Designing a minibinder against a Burkholderia antitoxin domain protein

The target is the antitoxin Xre/MbcA/ParS toxin-binding domain-containing protein from the Burkholderia cepacia complex.

Target sequence: MKRKGIETSIGTSGFGARPHDFEAFRKMGPLEQRSLIREGMQAIVVERVAKNLLHIPLRTLLSSLGLRNSTILRKISKNKRLSSAESDQIARVLSMFEHAVEVFEDEALAAEWALRPNIELAGLRPLDALDSQPSYDRVHDLLTRITFGLSI

Starting binder sequence: EEEEDEDESEEAIDEMEERLERALNEIGPDEDGNSYFVKQGMLRRFRRIAREYRFNRAEQEILALILVAKFRRWLRQQ

Predicted structure:
Amino acid sequence: MKRKGIETSIGTSGFGARPHDFEAFRKMGPLEQRSLIREGMQAIVVERVAKNLLHIPLRTLLSSLGLRNSTILRKISKNKRLSSAESDQIARVLSMFEHAVEVFEDEALAAEWALRPNIELAGLRPLDALDSQPSYDRVHDLLTRITFGLSI
Amino acid sequence: EEEEDEDESEEAIDEMEERLERALNEIGPDEDGNSYFVKQGMLRRFRRIAREYRFNRAEQEILALILVAKFRRWLRQQ
């Protein structure tokens, strides 16, 4: 599959292979993110999200996203890319996390918030509510309402 | 000796932040919702703004009062 218009600044192995790729994702516009998702992120990105952003076991993140443990572990060990559907799930996690960091101005608080059951989400954790566009939009709206309350 | 003046400024900010935290906790104790995280966000914004603009004690008190009022409004709009 051809990849036009995307510079190799992300790296030779694609998104997720390098530690600074999360900062690069934050700076991408929506169309760049779409291209990244269609190409497929490196599977190792799932482990890095679990360990470095959320500070939870990989198995816990996979369960929240409805991803099969054996499938993802095999892709990681073989340096494979995620499918576009799997990459879309990770992109939603990254987008939600970046928004929460923006709102709370603290990465640890953002992670803690994403992992705590929330009455505004019918008792779901924000991390568990990213599996559909409507529920993702509700998480986004919640963070936006919190931002409105915090703005000065 | 100059760094001691800055330490005293940080102590003043610490003191006001603690007063703000106490006030926020009296208004909205933690629940299963977002109150804890909103309060933590307000405390971090207080510290950042007070430092960035070098607020004196009176300005810090005004900022704290504004944040308390915003928290009360946010609670009502739940």

All structures and binding outcomes here are computed predictions about the interface, and none has been tested by experiment.

Trial 1 puts arginine in place of Glu26 and isoleucine in place of Val38 in the binder, and the pair is predicted to strengthen binding greatly. The starting design has no reliable position on the target, whereas this variant docks with Ile38, on its second helix, against target Ile146 and Leu150. Isoleucine's extra carbon plausibly helps it reach this hydrophobic patch. Arg26, on the first helix, makes no lasting target contact, though reversing a charge on so acidic a binder could also matter. Both changes enter the baseline, the best design so far, on which each new trial is built and judged.

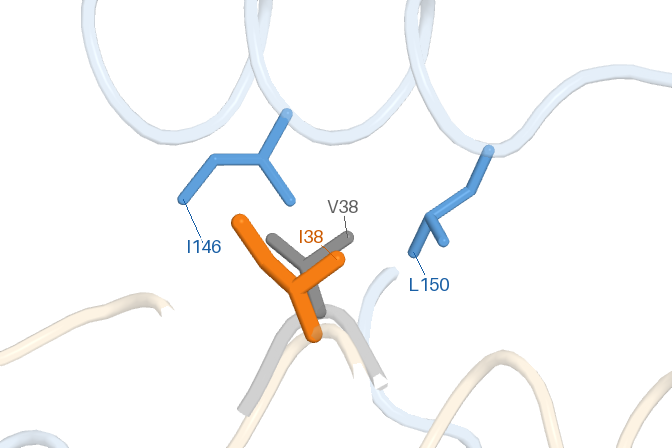
Isoleucine in place of binder Val38 beside target Ile146 and Leu150, with the old side chain gray, the new one orange and the target's residues blue. These views use one predicted model apiece and draw its polar contacts as dashes; the text counts only contacts that most of the models share.

Trial 2, with phenylalanine in place of Leu20, methionine in place of Ala23 and aspartate in place of Gly28, is predicted to weaken binding sharply. The binder no longer docks convincingly. These positions, in the first helix and the following loop, have no steady hold on the target in the baseline, so contacts do not explain the loss.

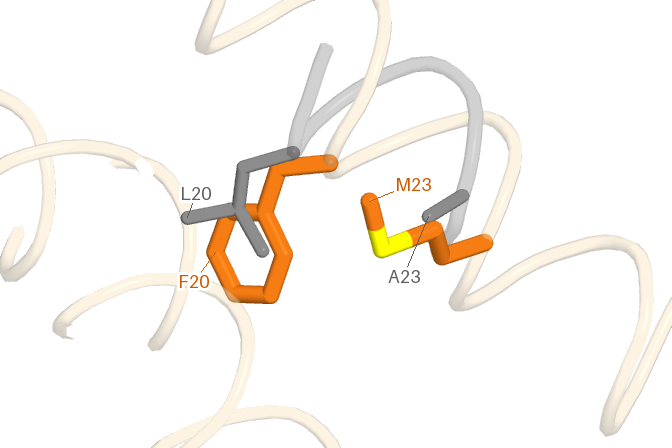
Phenylalanine and methionine in place of binder Leu20 and Ala23, with no target residue near enough to draw.

In trial 3 the binder takes aspartate in place of Gly28, leucine in place of Glu31 and alanine in place of Met42. Predicted binding is much weaker, and the complex becomes uncertain. Only Met42 has a contact to lose, with target Leu150. However, Asp28 is shared with the previous trial, so the cause could equally be a loop that needs glycine's flexibility.

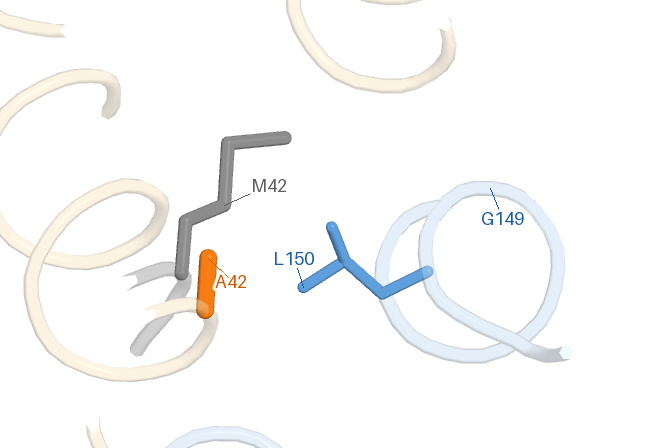
Alanine in place of binder Met42, near target Gly149 and Leu150.

Trial 4 combines valine in place of Ile38 with phenylalanine in place of Met42 and is predicted to weaken binding. Phe42 rests on target Leu150 as methionine does, but the shorter Val38 only grazes Ile146 and Leu150. The binder's loop also loses hydrogen bonds to target Asn118 and Ile119, although its Arg48 gains packing against Glu105. This suggests that reach matters at position 38, without excluding a cost from the bulky ring at 42.

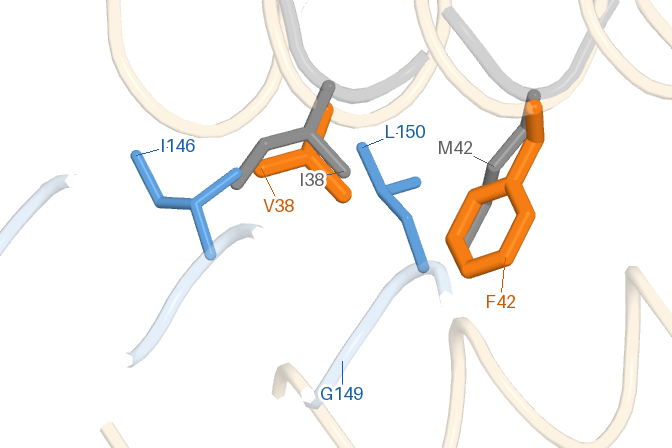
Valine and phenylalanine in place of binder Ile38 and Met42, with target Ile146, Gly149 and Leu150.

Proline in place of Glu6, methionine in place of Ala23 and lysine in place of Asp32 make up trial 5, which is predicted to weaken binding greatly. No dependable docking remains. In the baseline, loop residue Asp32 lies against target Ile119, and their backbones share a hydrogen bond. Lysine could make that bond too, but may favor another loop shape, while proline may disturb the first helix.

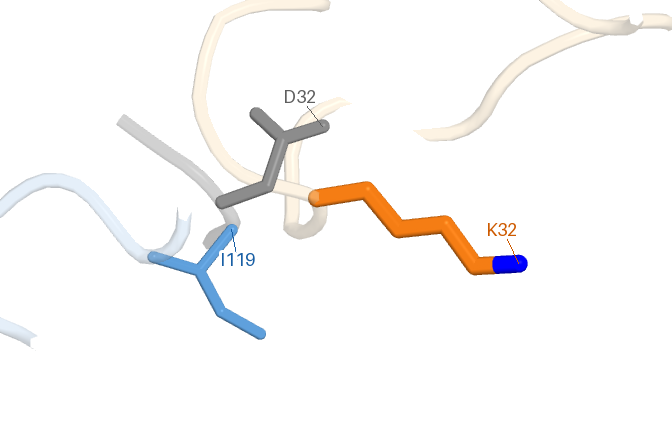
Lysine in place of binder Asp32, beside target Ile119.

Trial 6 pairs lysine in place of Asp32 with arginine in place of Lys70. Binding is predicted to weaken severely, with no clear placement of the binder. Lys70, on the third helix, normally packs against target Ser151 and donates a hydrogen bond to its backbone. Arginine preserves the charge and can also donate, making the charge reversal at 32 the likelier cause.

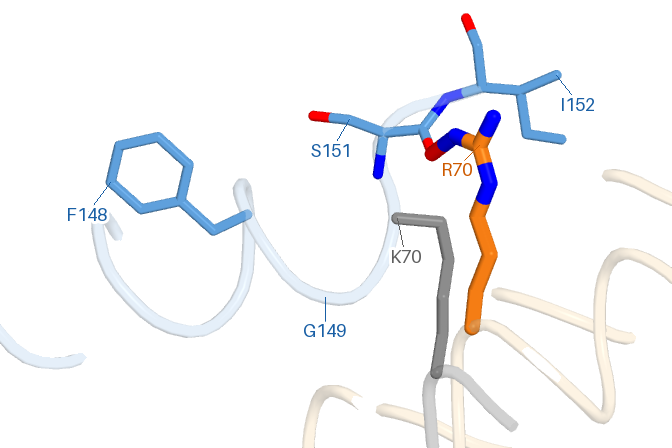
Arginine in place of binder Lys70, among target Phe148, Gly149, Ser151 and Ile152.

With tyrosine in place of Asn34, valine in place of Met42 and glutamine in place of Arg44, trial 7 is predicted to weaken binding greatly. Baseline Asn34 hydrogen-bonds to target Trp113 and Asn118, a job that suits a compact amide better than a large ring. Arg44 forms a salt bridge with target Asp106, which neutral glutamine cannot do, and valine offers Leu150 less reach than methionine. Any of these could explain why the binder no longer settles on the target.

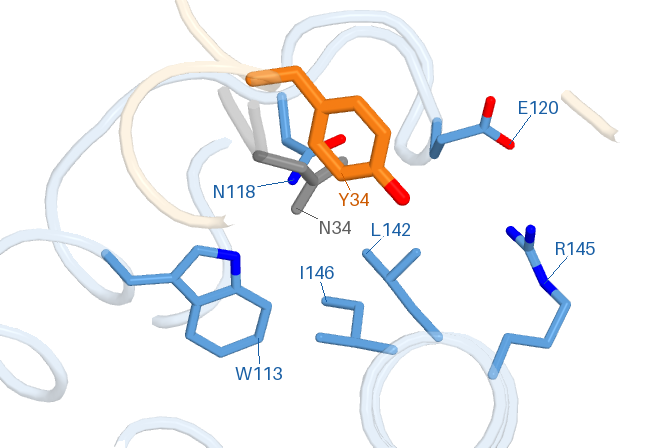
Tyrosine in place of binder Asn34, with target residues including Trp113, Asn118, Leu142 and Ile146.

Trial 8 introduces serine in place of Asp5, lysine in place of Asp32 and glutamate in place of Ile62. The predicted result is far weaker binding and an ill-defined complex. Of the three original residues, only Asp32 consistently meets the target, at Ile119. Suspicion again falls on Lys32, though a new charge at hydrophobic position 62 might unsettle the binder's fold.

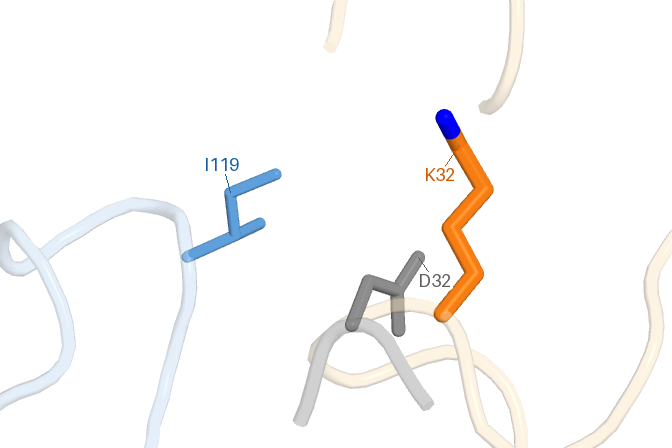
Lysine in place of binder Asp32 near target Ile119, with the variant overlaid on the baseline's pose.

Trial 9 has leucine in place of Ile38, glutamate in place of Arg44 and histidine in place of Gln78, and is predicted to weaken binding sharply. Reliable docking is lost, plausibly because Glu44 would set a negative charge against target Asp106, turning a salt bridge into repulsion. Leucine also alters the shape presented to target Ile146 and Leu150. Gln78, which merely brushes Ile119 and Glu120, has less to lose.

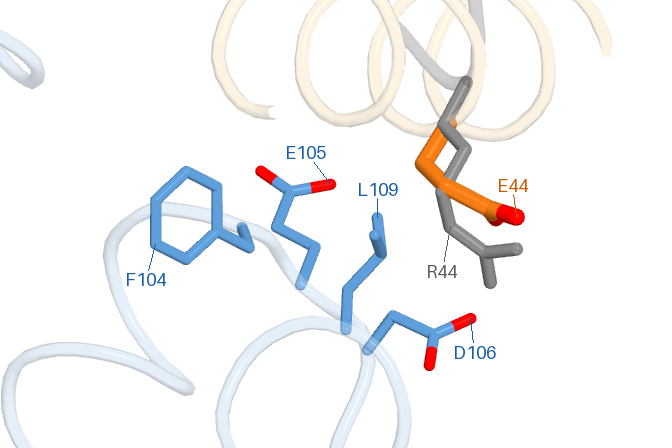
Glutamate in place of binder Arg44, with target Phe104, Glu105, Asp106 and Leu109.

In trial 10, histidine in place of Asp32, methionine in place of Phe37 and tryptophan in place of Arg45 are together predicted to weaken binding greatly. The baseline's Phe37 nestles among target Phe104, Leu109, Glu112, Trp113 and Arg116, while Arg45 forms a salt bridge with Glu105 and a hydrogen bond to the backbone of Val103. Removing that ring and that charge while altering the loop leaves no credible complex, and the effects cannot be separated.

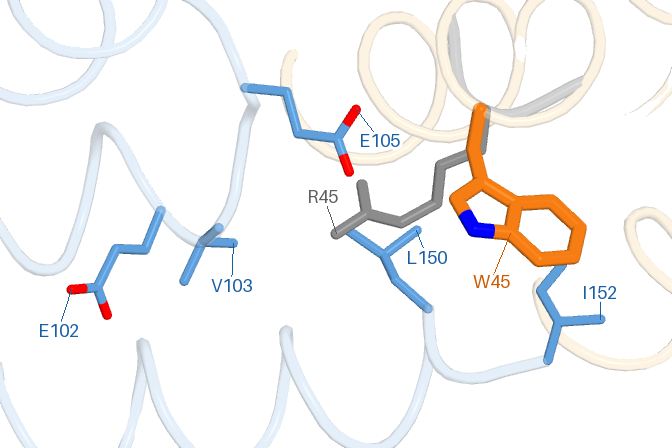
Tryptophan in place of binder Arg45, overlaid on the baseline's pose near target Val103, Glu105 and Leu150.

Trial 11 brings methionine in place of Ala23, leucine in place of Glu31 and alanine in place of Gly41. This set is predicted to strengthen binding. Gly41 scarcely reaches target Phe104, whereas alanine's methyl group packs against both Phe104 and Leu150, and alanine also favors a helix more than glycine does. It is the likeliest contributor, since positions 23 and 31 make no steady target contact before or after. All three changes join the baseline, which suggests that Met23 and Leu31 are not the main trouble in the earlier trials containing them.

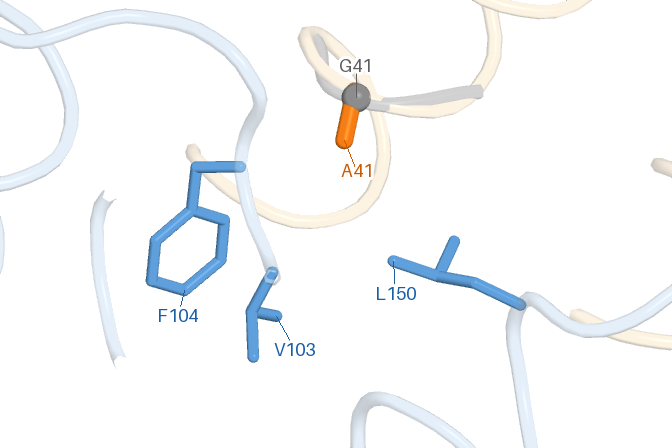
Alanine in place of binder Gly41, facing target Val103, Phe104 and Leu150.

Trial 12, with histidine in place of Phe37 and lysine in place of Leu63, is predicted to weaken binding. His37 keeps phenylalanine's neighbors and even adds a hydrogen bond to the backbone of target Trp113, but burying a polar ring may cost more than that bond returns. Position 63 touches target Ile152 only lightly either way, though a charge there may be unwelcome. Elsewhere, binder Arg44 and Gln78 lose packing against target Leu109 and Glu120, respectively.

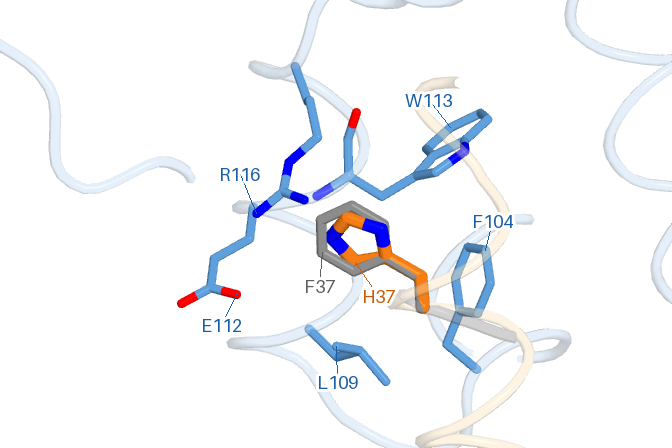
Histidine in place of binder Phe37, among target Phe104, Leu109, Glu112, Trp113 and Arg116.

Valine in place of Phe37 and proline in place of Arg48 follow in trial 13. Predicted binding falls steeply, and the binder's position becomes uncertain. Valine is probably too small to fill the space between target Phe104 and Trp113. Proline removes Arg48's salt bridge with target Glu105 and is liable to distort the second helix, which carries much of the interface.

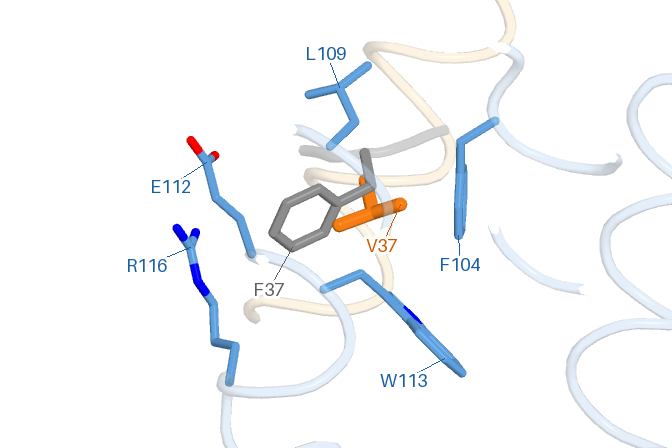
Valine in place of binder Phe37, overlaid on the baseline's pose near target Phe104, Leu109 and Trp113.

Trial 14 uses methionine in place of Asp32 and leucine in place of Met42, and is predicted to weaken binding. Leu42 maintains contact with target Leu150, but Met32 loses both the packing and the backbone hydrogen bond with Ile119. Its neighbors Gly33 and Asn34 give up hydrogen bonds to target Asn118 and Trp113, respectively. Aspartate, common in tight turns, may therefore hold this whole stretch of loop in shape.

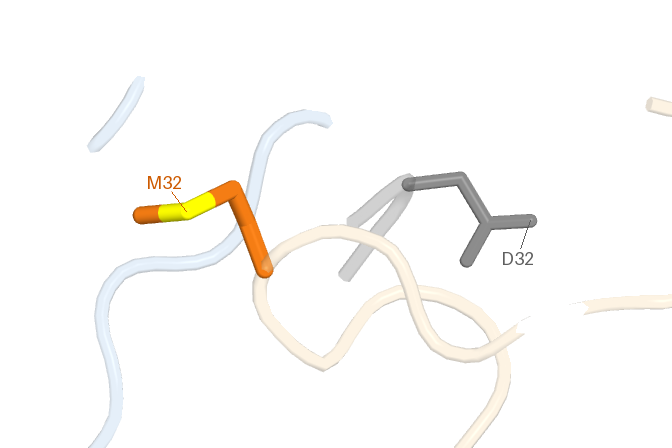
Methionine in place of binder Asp32, with the old binder overlaid on the new pose and no target residue close enough to draw.

Trial 15 puts methionine in place of Ile38 and leucine in place of Ala41. The pair is predicted to weaken binding greatly, leaving no trustworthy docking. Ala41 already meets target Phe104 and Leu150, so leucine may be large enough to push the helix away. Flexible methionine may also fit target Ile146 less well than branched isoleucine.

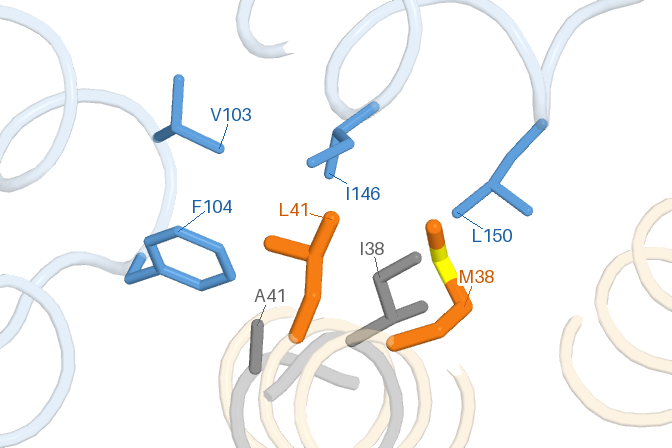
Methionine and leucine in place of binder Ile38 and Ala41, with target Val103, Phe104, Ile146 and Leu150.

In trial 16, phenylalanine in place of Gly33, methionine in place of Phe37 and phenylalanine in place of Lys70 are predicted to weaken binding severely. Gly33's backbone hydrogen-bonds to target Trp113 and Asn118 in the baseline, a close approach that a large side chain might obstruct. The variant also lacks the ring at 37 and the amino group that bonds to target Ser151, giving several possible reasons for its failure to dock clearly.

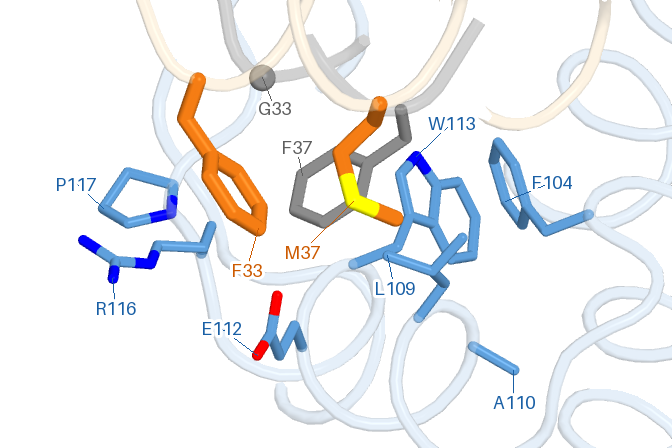
Phenylalanine and methionine in place of binder Gly33 and Phe37, with target residues including Phe104, Trp113, Arg116 and Pro117.

Trial 17 combines lysine in place of Asp32, lysine in place of Arg45 and arginine in place of Lys70. Binding is predicted to weaken greatly, although the binder still docks. Lys32 lets go of target Ile119. Lys45 lies against target Leu150 and Ile152 without arginine's bonds to Glu105 and Val103, suggesting that charge alone cannot replace the broad guanidinium group. Arg70 keeps the hydrogen bond to target Ser151 but loses the packing.

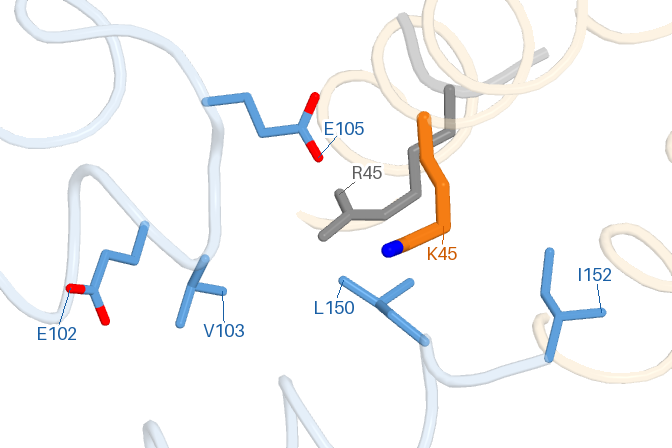
Lysine in place of binder Arg45, with target Glu102, Val103, Glu105, Leu150 and Ile152.

With valine in place of Phe37, glutamate in place of Lys70 and alanine in place of Gln78, trial 18 is predicted to weaken binding sharply. As in the earlier Val37 variant, no convincing complex forms, consistent with a need for the ring. In addition, glutamate cannot donate lysine's hydrogen bond to target Ser151, and alanine may fall short of Ile119 and Glu120, against which Gln78 rests.

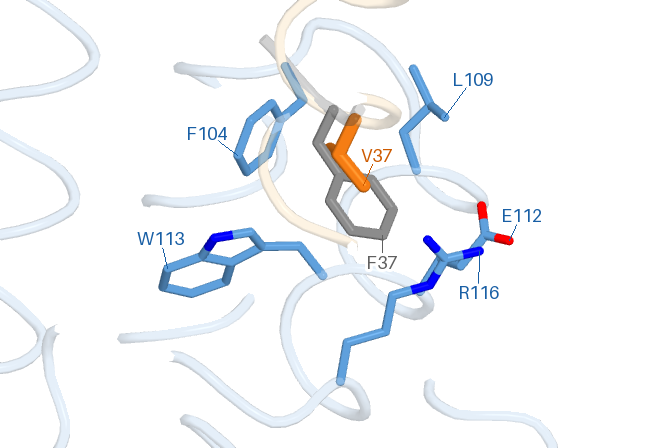
Valine in place of binder Phe37, among target Phe104, Leu109, Glu112, Trp113 and Arg116.

Trial 19 has alanine in place of Met42 and leucine in place of Phe46, and is predicted to strengthen binding. Direct contacts do not explain this, since Ala42 only skims target Leu150 and neither residue at 46 steadily touches the target. The smaller side chains may let the binder settle differently: its Asn34, Ile38 and Lys70 gain packing against target Leu142, Leu150 and Gly149, respectively, while its Ala41, Arg44 and Gln78 lose some. Ala42 is thus acceptable in this setting, despite its presence in trial 3. Both changes are kept.

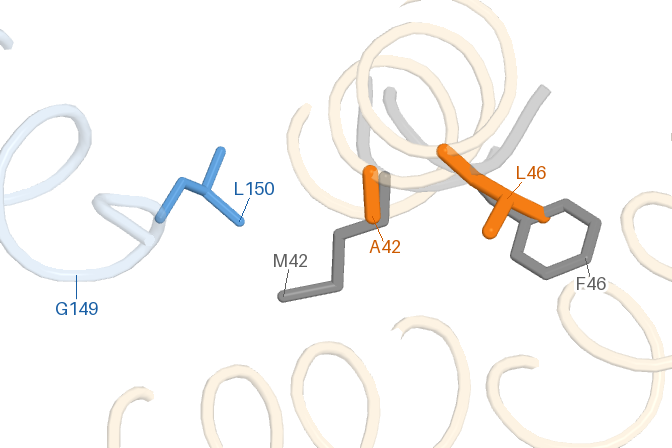
Alanine and leucine in place of binder Met42 and Phe46, with target Gly149 and Leu150.

The best design overall carries Met23, Arg26, Leu31, Ile38, Ala41, Ala42 and Leu46. Its interface is modelled with confidence, and it is predicted to bind far more strongly than the starting design.

Final binder sequence: EEEEDEDESEEAIDEMEERLERMLNRIGPDLDGNSYFIKQAALRRLRRIAREYRFNRAEQEILALILVAKFRRWLRQQ

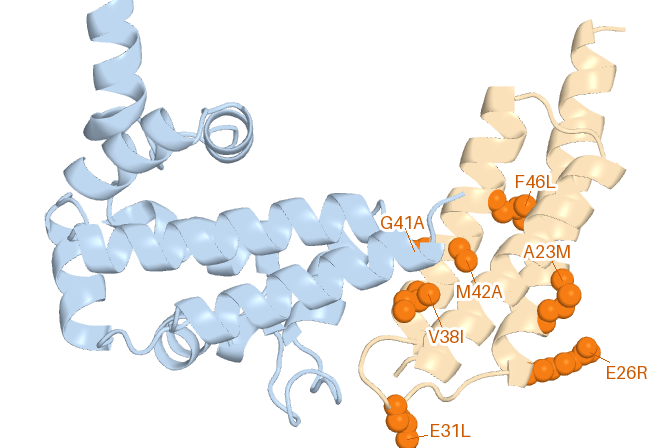
The final complex, with the target pale blue, the binder pale orange and side chains that differ from the start shown as orange spheres.

Against this target, the predictions favor a binder helix with a closely fitted hydrophobic face: phenylalanine at 37 between target Phe104 and Trp113, isoleucine at 38 against Ile146 and Leu150, and alanine at 41 against Phe104. Position 42 can be small. Along the same helix, arginines at 44, 45 and 48 pair with the target's acidic Glu105 and Asp106. The binder's loop fares best with Asp32, Gly33 and Asn34, which hydrogen-bond to target Trp113, Asn118 and Ile119. On the third helix, Lys70 bonds to the backbone of target Ser151, Leu63 and Leu67 cover Ile152, and Trp74 lies against Arg145 and Ile146.

The predictions disfavor designs that replace Asp32, add bulk at 33, 34 or 41, put a smaller or more polar side chain at 37, or give up the interface arginines or Lys70. Because every change is tested alongside others, these preferences are inferences, best supported at positions 32 and 37, where every variant carrying a replacement is predicted to bind more weakly.